Nanobody variants against a Sphingobacterium receiver domain

The target was the cyclic-phosphate processing Receiver domain-containing protein from Sphingobacterium.

Target sequence: MEHNNKGIFLDDIRVPSDLSYYIPKEEITPYLLTNWIIIRNYPDFVAYISKNGIPSIISFDHDLGVNVDSTEAESGYDAVKYIVDFILEQKHPVLPQVLCHSQNPVGKTNILSYWNNFIKTLDKG

Starting nanobody, numbered sequentially rather than by an antibody scheme: QVQLVESGGGLVQAGGSLRLSCGASGTISDIFEMGWYRQASGKQRELVASIFGDGSTIYADSVKGRFTISRDNAKNTVYLQMNSLKPEDTAVYYCKANLILGRRSYDYWGQGTQVTVSS

All structures and outcomes here were computed predictions, untested by experiment.

1. The first variant combined Glu33Met, Thr57Ile, Ile58Lys and Arg103Met. Binder Glu33 had grazed target Tyr77 and Tyr114, Thr57 had no steady contact, Ile58 lay against target Tyr77 and Asn110, and Arg103 hydrogen-bonded to the target backbone at Gln90 and Lys91. The prediction was a large regression from the incumbent, the starting design. No reliable pose emerged, and the loss could not be assigned to one mutation.

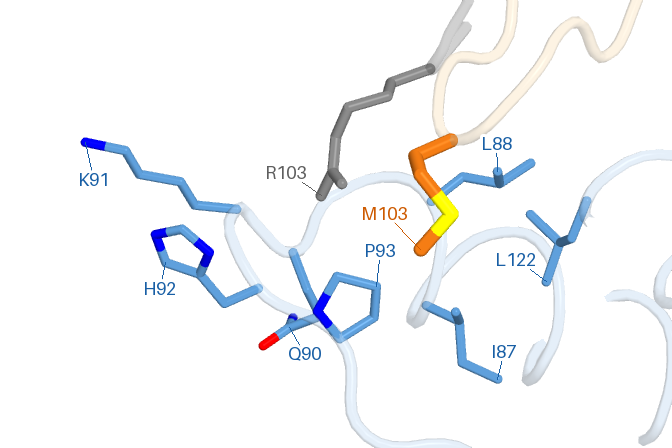
Arg103Met near target Leu88, Gln90, Lys91 and Pro93, with the old side chain gray, the new one orange and target residues blue. These views use one predicted model apiece and draw its polar contacts as dashes; the discussion ignores those that don't recur across predictions.

2. Phe32Gly, Phe52Trp, Thr57Ala and Arg103Asp came together. The binder's Phe32 in CDR1 had covered target Tyr114, Asn117, Phe118 and Thr121, while Phe52 in CDR2 met the same helix. Judged against the incumbent, the set conferred diminished predicted binding. Its placement was uncertain, but removing the Phe32 ring may have cost substantial nonpolar contact.

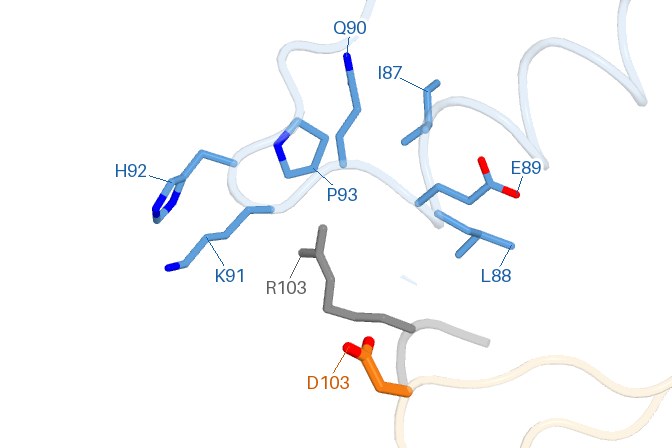
Arg103Asp, overlaid on the earlier pose, near target Glu89, Gln90 and Lys91.

3. Ile58Tyr changed the CDR2 residue resting against target Tyr77 and Asn110. Applied to this binder, it was predicted to be detrimental to binding. The variant had no dependable pose; the long, rigid ring may have fitted poorly where a compact aliphatic group had been.

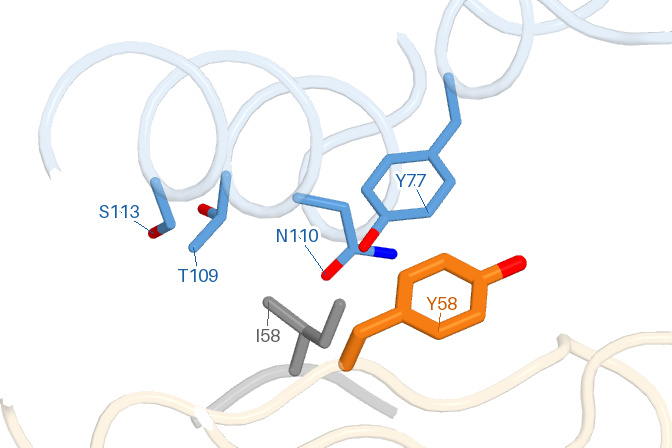
Ile58Tyr with target Tyr77, Thr109, Asn110 and Ser113.

4. Phe52Trp enlarged the ring that lay against target Ser113, Tyr114 and Asn117. With this mutation, the binder's engagement with the target was expected to be impaired. New contacts could not be assigned, though the helix surface possibly left too little room for an indole.

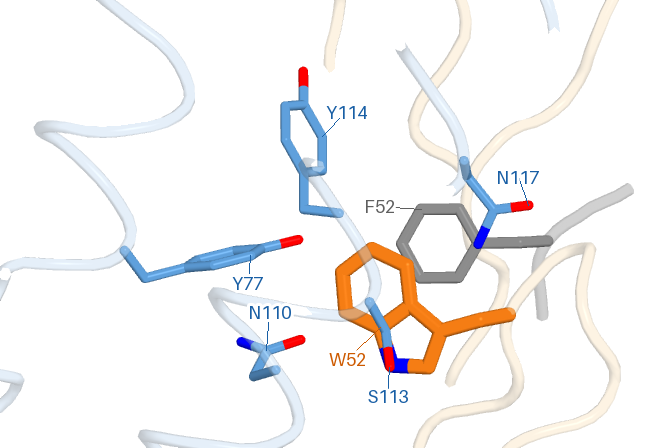
Phe52Trp with target Ser113, Tyr114 and Asn117.

5. Ile100His replaced the CDR3 residue touching target Leu88. The variant ranked below the incumbent in predicted binding. It lacked a credible pose, and a polar imidazole was plausibly a poorer partner for leucine than the hydrophobic isoleucine had been.

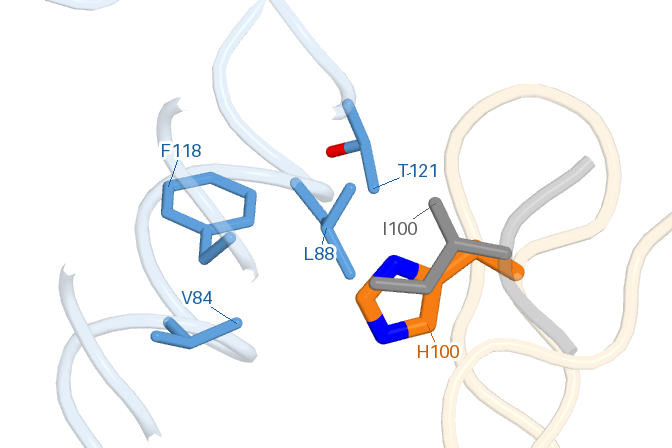
Ile100His with target Val84, Leu88, Phe118 and Thr121.

6. Ser105Trp put a large aromatic group in CDR3, where serine had only brushed target Asp85 and Leu88. The computed result was a regression from the incumbent. No clear binding mode was found, perhaps because this lightly contacting position had little spare space.

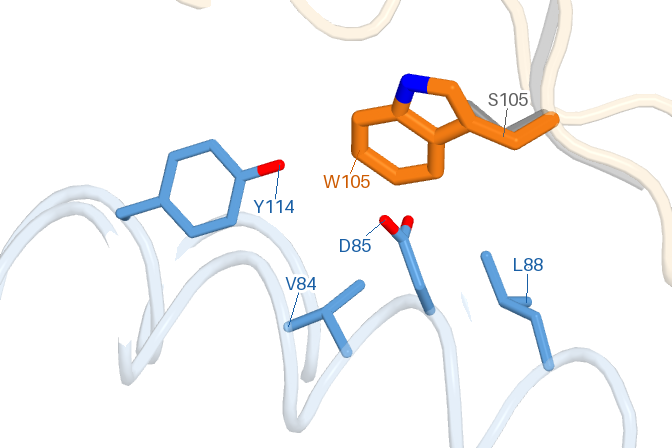
Ser105Trp with target Val84, Asp85, Leu88 and Tyr114.

7. Phe52Tyr added a hydroxyl to the ring facing target Ser113, Tyr114 and Asn117. Compared with the incumbent, it gave weaker modelled binding. The pose was unresolved, but together with Phe52Trp the result suggested that extra bulk was unwelcome here.

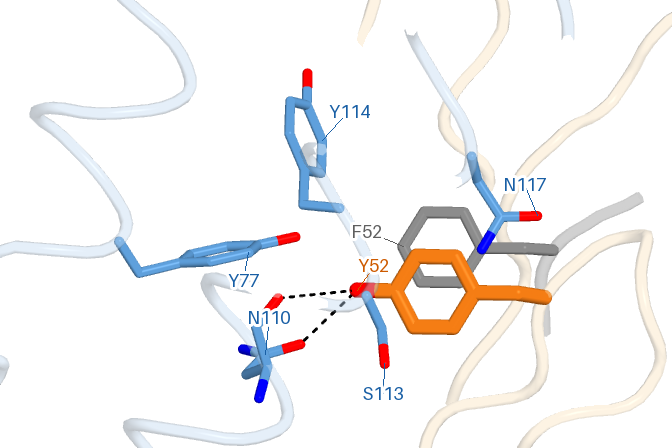
Phe52Tyr with target Tyr77, Ser113, Tyr114 and Asn117.

8. Phe52Leu exchanged the same ring, beside target Ser113, Tyr114 and Asn117, for a smaller branched side chain. It was predicted to be highly beneficial for binding and was carried forward in the new incumbent. Leu52 kept all three partners. Target Asn117 gained a backbone hydrogen bond from binder Phe32 and close contact with binder Asp54, while losing its hydrogen bond to binder Ser56. Binder Asp61 also came near the like-charged target Asp63. Leucine probably preserved the hydrophobic contact while letting CDR1 and CDR2 settle more closely around target Asn117.

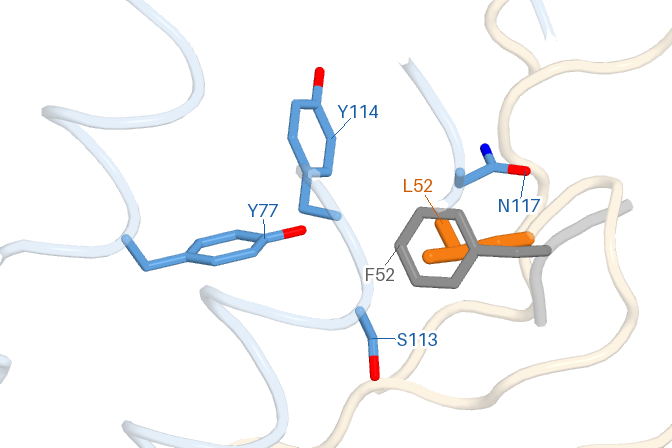
Phe52Leu with target Tyr77, Ser113, Tyr114 and Asn117.

9. Phe32Tyr added a hydroxyl to the ring lying among target Tyr114, Asn117, Phe118 and Thr121. Engagement was expected to be severely impaired relative to the Leu52 incumbent. Tyr32 hydrogen-bonded to the target backbone at Tyr114 and Phe118 but no longer rested on Thr121. In CDR3, Ile100 lost target Thr121 and Arg103 lost target Pro93, while framework Glu46 approached the like-charged target Glu72. Accommodating a polar tip in this largely nonpolar patch apparently cost more in packing than the new bonds returned.

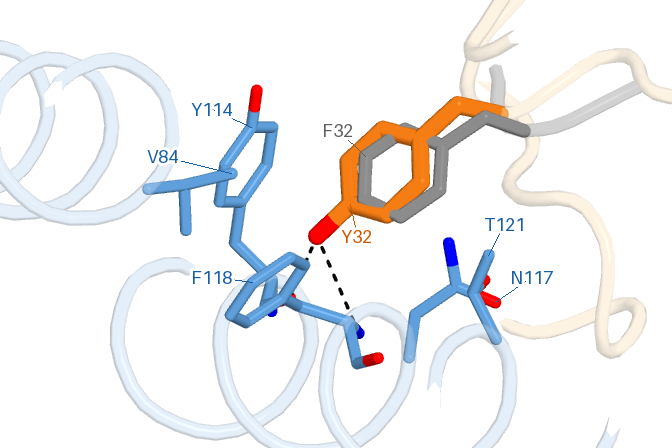
Phe32Tyr with target Tyr114, Asn117, Phe118 and Thr121.

10. Asp54Ser, Ser56Asn, Ile58Asn and Tyr59Thr all fell in CDR2. Asp54 had formed a salt bridge with target Lys120, Ser56 had skimmed target Ser113, Ile58 had met target Tyr77 and Asn110, and the Tyr59 backbone had hydrogen-bonded to that asparagine. The variant ranked far below the incumbent in predicted binding. It could not be placed reliably. Losing the charge at 54 and the hydrophobic group at 58 were both possible causes.

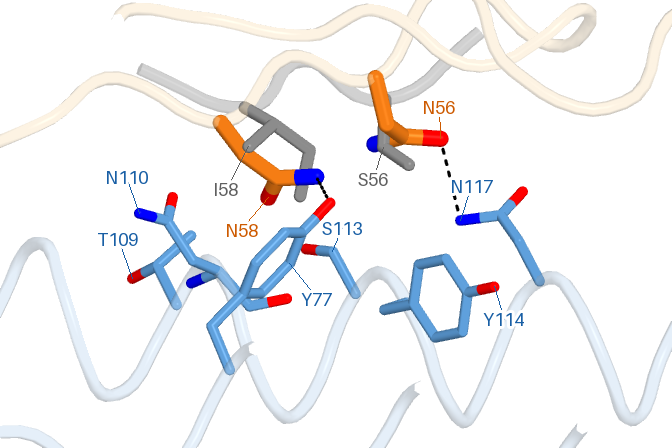
Ile58Asn and Ser56Asn with target Tyr77, Asn110, Ser113 and Asn117.

11. Glu33Asp shortened an acidic CDR1 side chain in marginal contact with target Tyr77 and Tyr114. The prediction was a large regression from the incumbent. No trustworthy pose resulted, and the faint original contacts did not explain such a loss in this background.

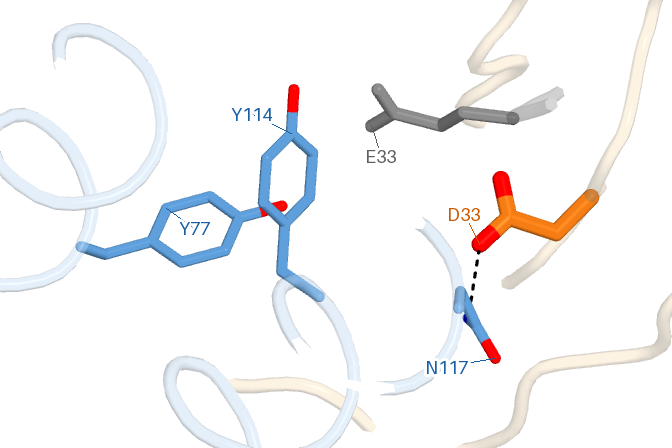
Glu33Asp with target Tyr77, Tyr114 and Asn117.

12. Leu52Trp, Ser56Glu, Ile100Leu and Arg103Glu were combined. Binder Leu52 and, more lightly, Ser56 had touched the target helix around Ser113, Ile100 had contacted target Leu88 and Thr121, and Arg103 had leaned on target Pro93. Against the incumbent, the set conferred greatly diminished predicted binding. Its contacts were undetermined. Tryptophan at 52 was a reasonable suspect given variant 4, although the other mutations may have contributed.

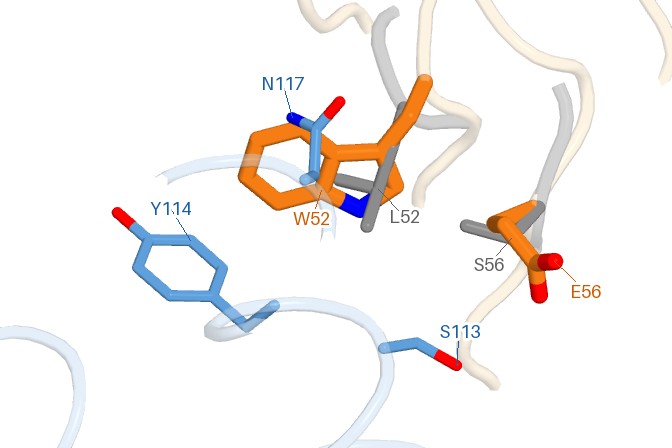
Leu52Trp and Ser56Glu, overlaid on the earlier pose, with target Ser113, Tyr114 and Asn117.

13. Glu33Asp, Gly53Ser, Asn98His and Arg104Lys spanned the three CDRs. Glu33 had grazed target Tyr77 and Tyr114, the Gly53 backbone had hydrogen-bonded to target Asn117, and Asn98 and Arg104 had no consistent partners. The combination was predicted to be beneficial for binding, and all four mutations joined Leu52 in the new incumbent. Ser53 hydrogen-bonded to target Asn117 and His98 to target Tyr114, whereas Asp33 only brushed that tyrosine and Lys104 remained unengaged. Binder Asp61 was no longer close to target Asp63, and the contacts of Ile100 with target Thr121 and Arg103 with target Pro93 were lost. The bonds to the helix's polar side chains may have driven the gain, but neither was tested separately. Glu33Asp, unfavorable alone, was either outweighed or better tolerated in this company.

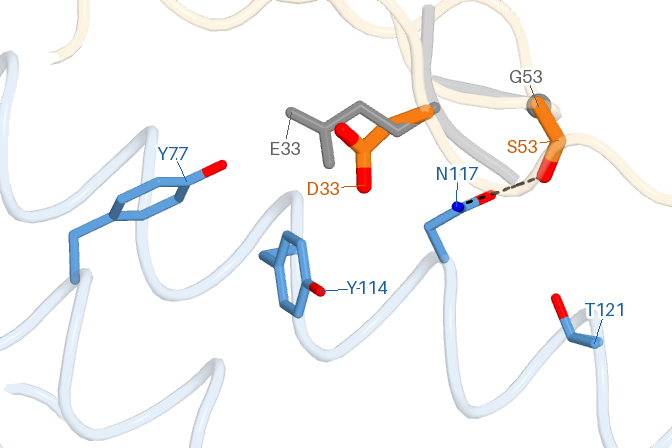
Gly53Ser and Glu33Asp with target Tyr77, Tyr114, Asn117 and Thr121.

14. Asp33His, Asp54Pro, Arg103His and Ser105Thr came next. In the incumbent, Asp33 lightly touched target Tyr114, Asp54 paired with target Lys120, Arg103 lay against target Lys91, and Ser105 hydrogen-bonded to target Asp85. With these mutations, engagement was expected to be greatly impaired. The binder was modelled in a different pose, with His33 on target Leu32, Pro54 on target Ser20 and Tyr21, and His103 and Thr105 making backbone hydrogen bonds to target Ile38 and Trp36, respectively. The move suggested that the original interface had been disrupted, possibly in part because proline removed the salt bridge and constrained CDR2.

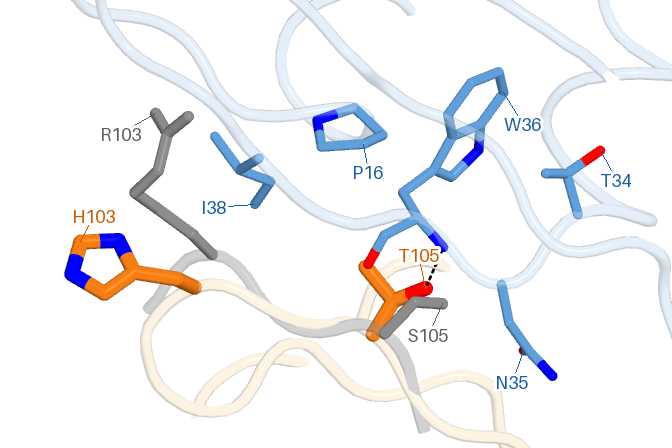
Arg103His and Ser105Thr, with the old binder overlaid on the new pose, near target Asn35, Trp36 and Ile38.

15. Phe32Asp, Leu52Arg, Ser56Thr and Arg103Ser were made together. Binder Phe32 and Leu52 had shared target Tyr114 and Asn117, Ser56 had skimmed target Ser113, and Arg103 had touched target Lys91. The variant ranked far below the incumbent as a predicted binder. No convincing pose was found. Putting charges at two hydrophobic contact positions probably made them costly to bury.

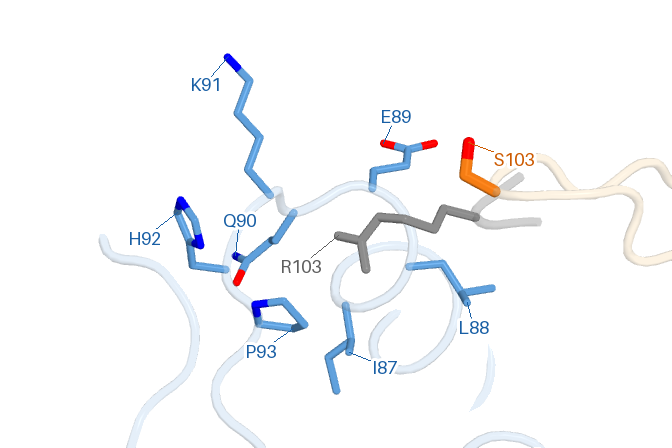
Arg103Ser, overlaid on the earlier pose, near target Gln90, Lys91 and Pro93.

16. Ile100Val trimmed one carbon from the side chain contacting target Leu88. The computed outcome was a large regression from the incumbent. The pose was uncertain. Valine may have been too short to reach the leucine well, though that contact alone hardly explained the size of the drop.

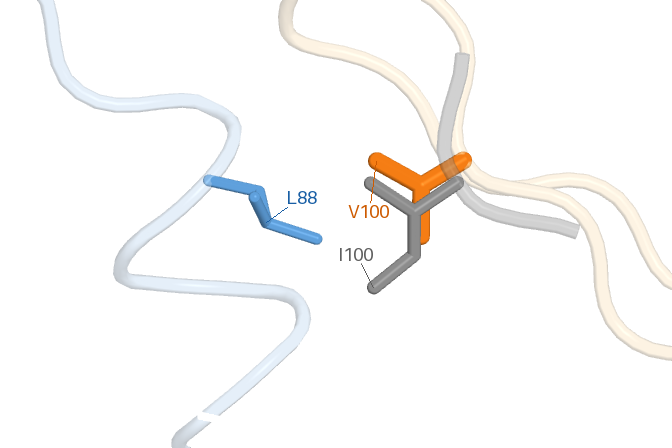
Ile100Val, overlaid on the earlier pose, with target Leu88.

17. Ser53His replaced the small CDR2 residue hydrogen-bonded to target Asn117. Judged against the incumbent, it conferred much weaker predicted binding. New contacts could not be established, but an imidazole was probably too large to reproduce serine's bond so close to the helix.

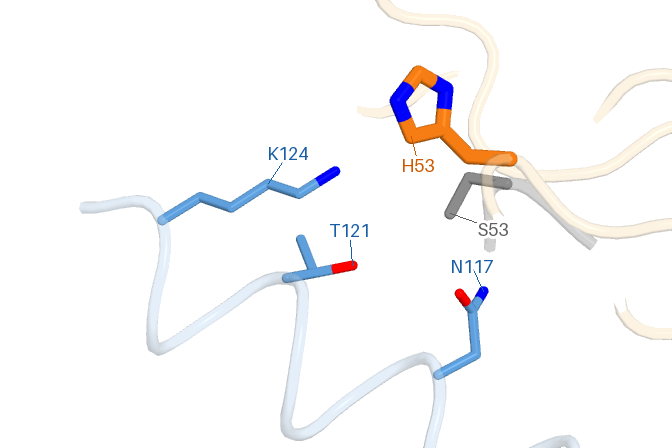
Ser53His, overlaid on the earlier pose, with target Asn117, Thr121 and Lys124.

18. Leu52Phe and Lys104Arg restored starting residues, alongside Ser53Asp and His98Asp. Binder Leu52 had lain against target Ser113, Tyr114 and Asn117, Ser53 and His98 had bonded to target Asn117 and Tyr114, respectively, and Lys104 had no steady partner. The set was predicted to be strongly detrimental to binding. It gave no reliable pose. The return of phenylalanine likely contributed, given variant 8, and the aspartates may have disturbed both hydrogen bonds.

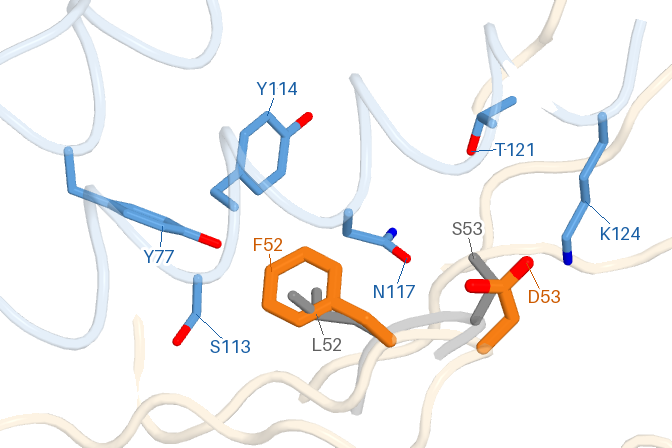
Leu52Phe and Ser53Asp, overlaid on the earlier pose, with target Ser113, Tyr114, Asn117 and Thr121.

The best design overall was variant 13, carrying Glu33Asp, Phe52Leu, Gly53Ser, Asn98His and Arg104Lys. It ranked far above the start in predicted binding, and its interface was modelled with moderate confidence.

Final sequence: QVQLVESGGGLVQAGGSLRLSCGASGTISDIFDMGWYRQASGKQRELVASILSDGSTIYADSVKGRFTISRDNAKNTVYLQMNSLKPEDTAVYYCKAHLILGRKSYDYWGQGTQVTVSS

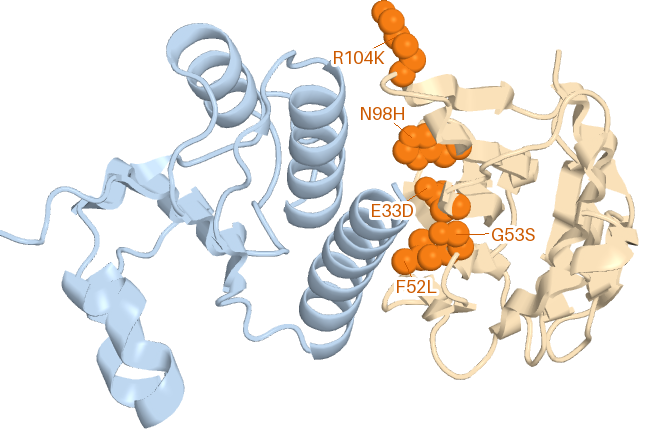
The whole final complex, with the target pale blue, the binder pale orange and side chains that differ from the start as orange spheres.

The predictions favored a binder fitted closely to the target helix bearing Tyr114 and Asn117. On the binder, that meant phenylalanine at 32 and leucine rather than an aromatic residue at 52. Around them sat a small hydrogen-bonding residue at 53 for target Asn117, histidine at 98 for target Tyr114, and an acid at 54 for target Lys120, although the individual benefits of these were less certain. Isoleucine was favored at 58, against target Tyr77 and Asn110, and at 100, against target Leu88, with a small polar residue at 105 near target Asp85.

The predictions disfavored added bulk at binder positions 52, 53, 58 and 105, a hydroxyl on the ring at 32, and a shorter or more polar side chain at 100. Hydrogen bonds appeared useful only where the central hydrophobic packing stayed intact.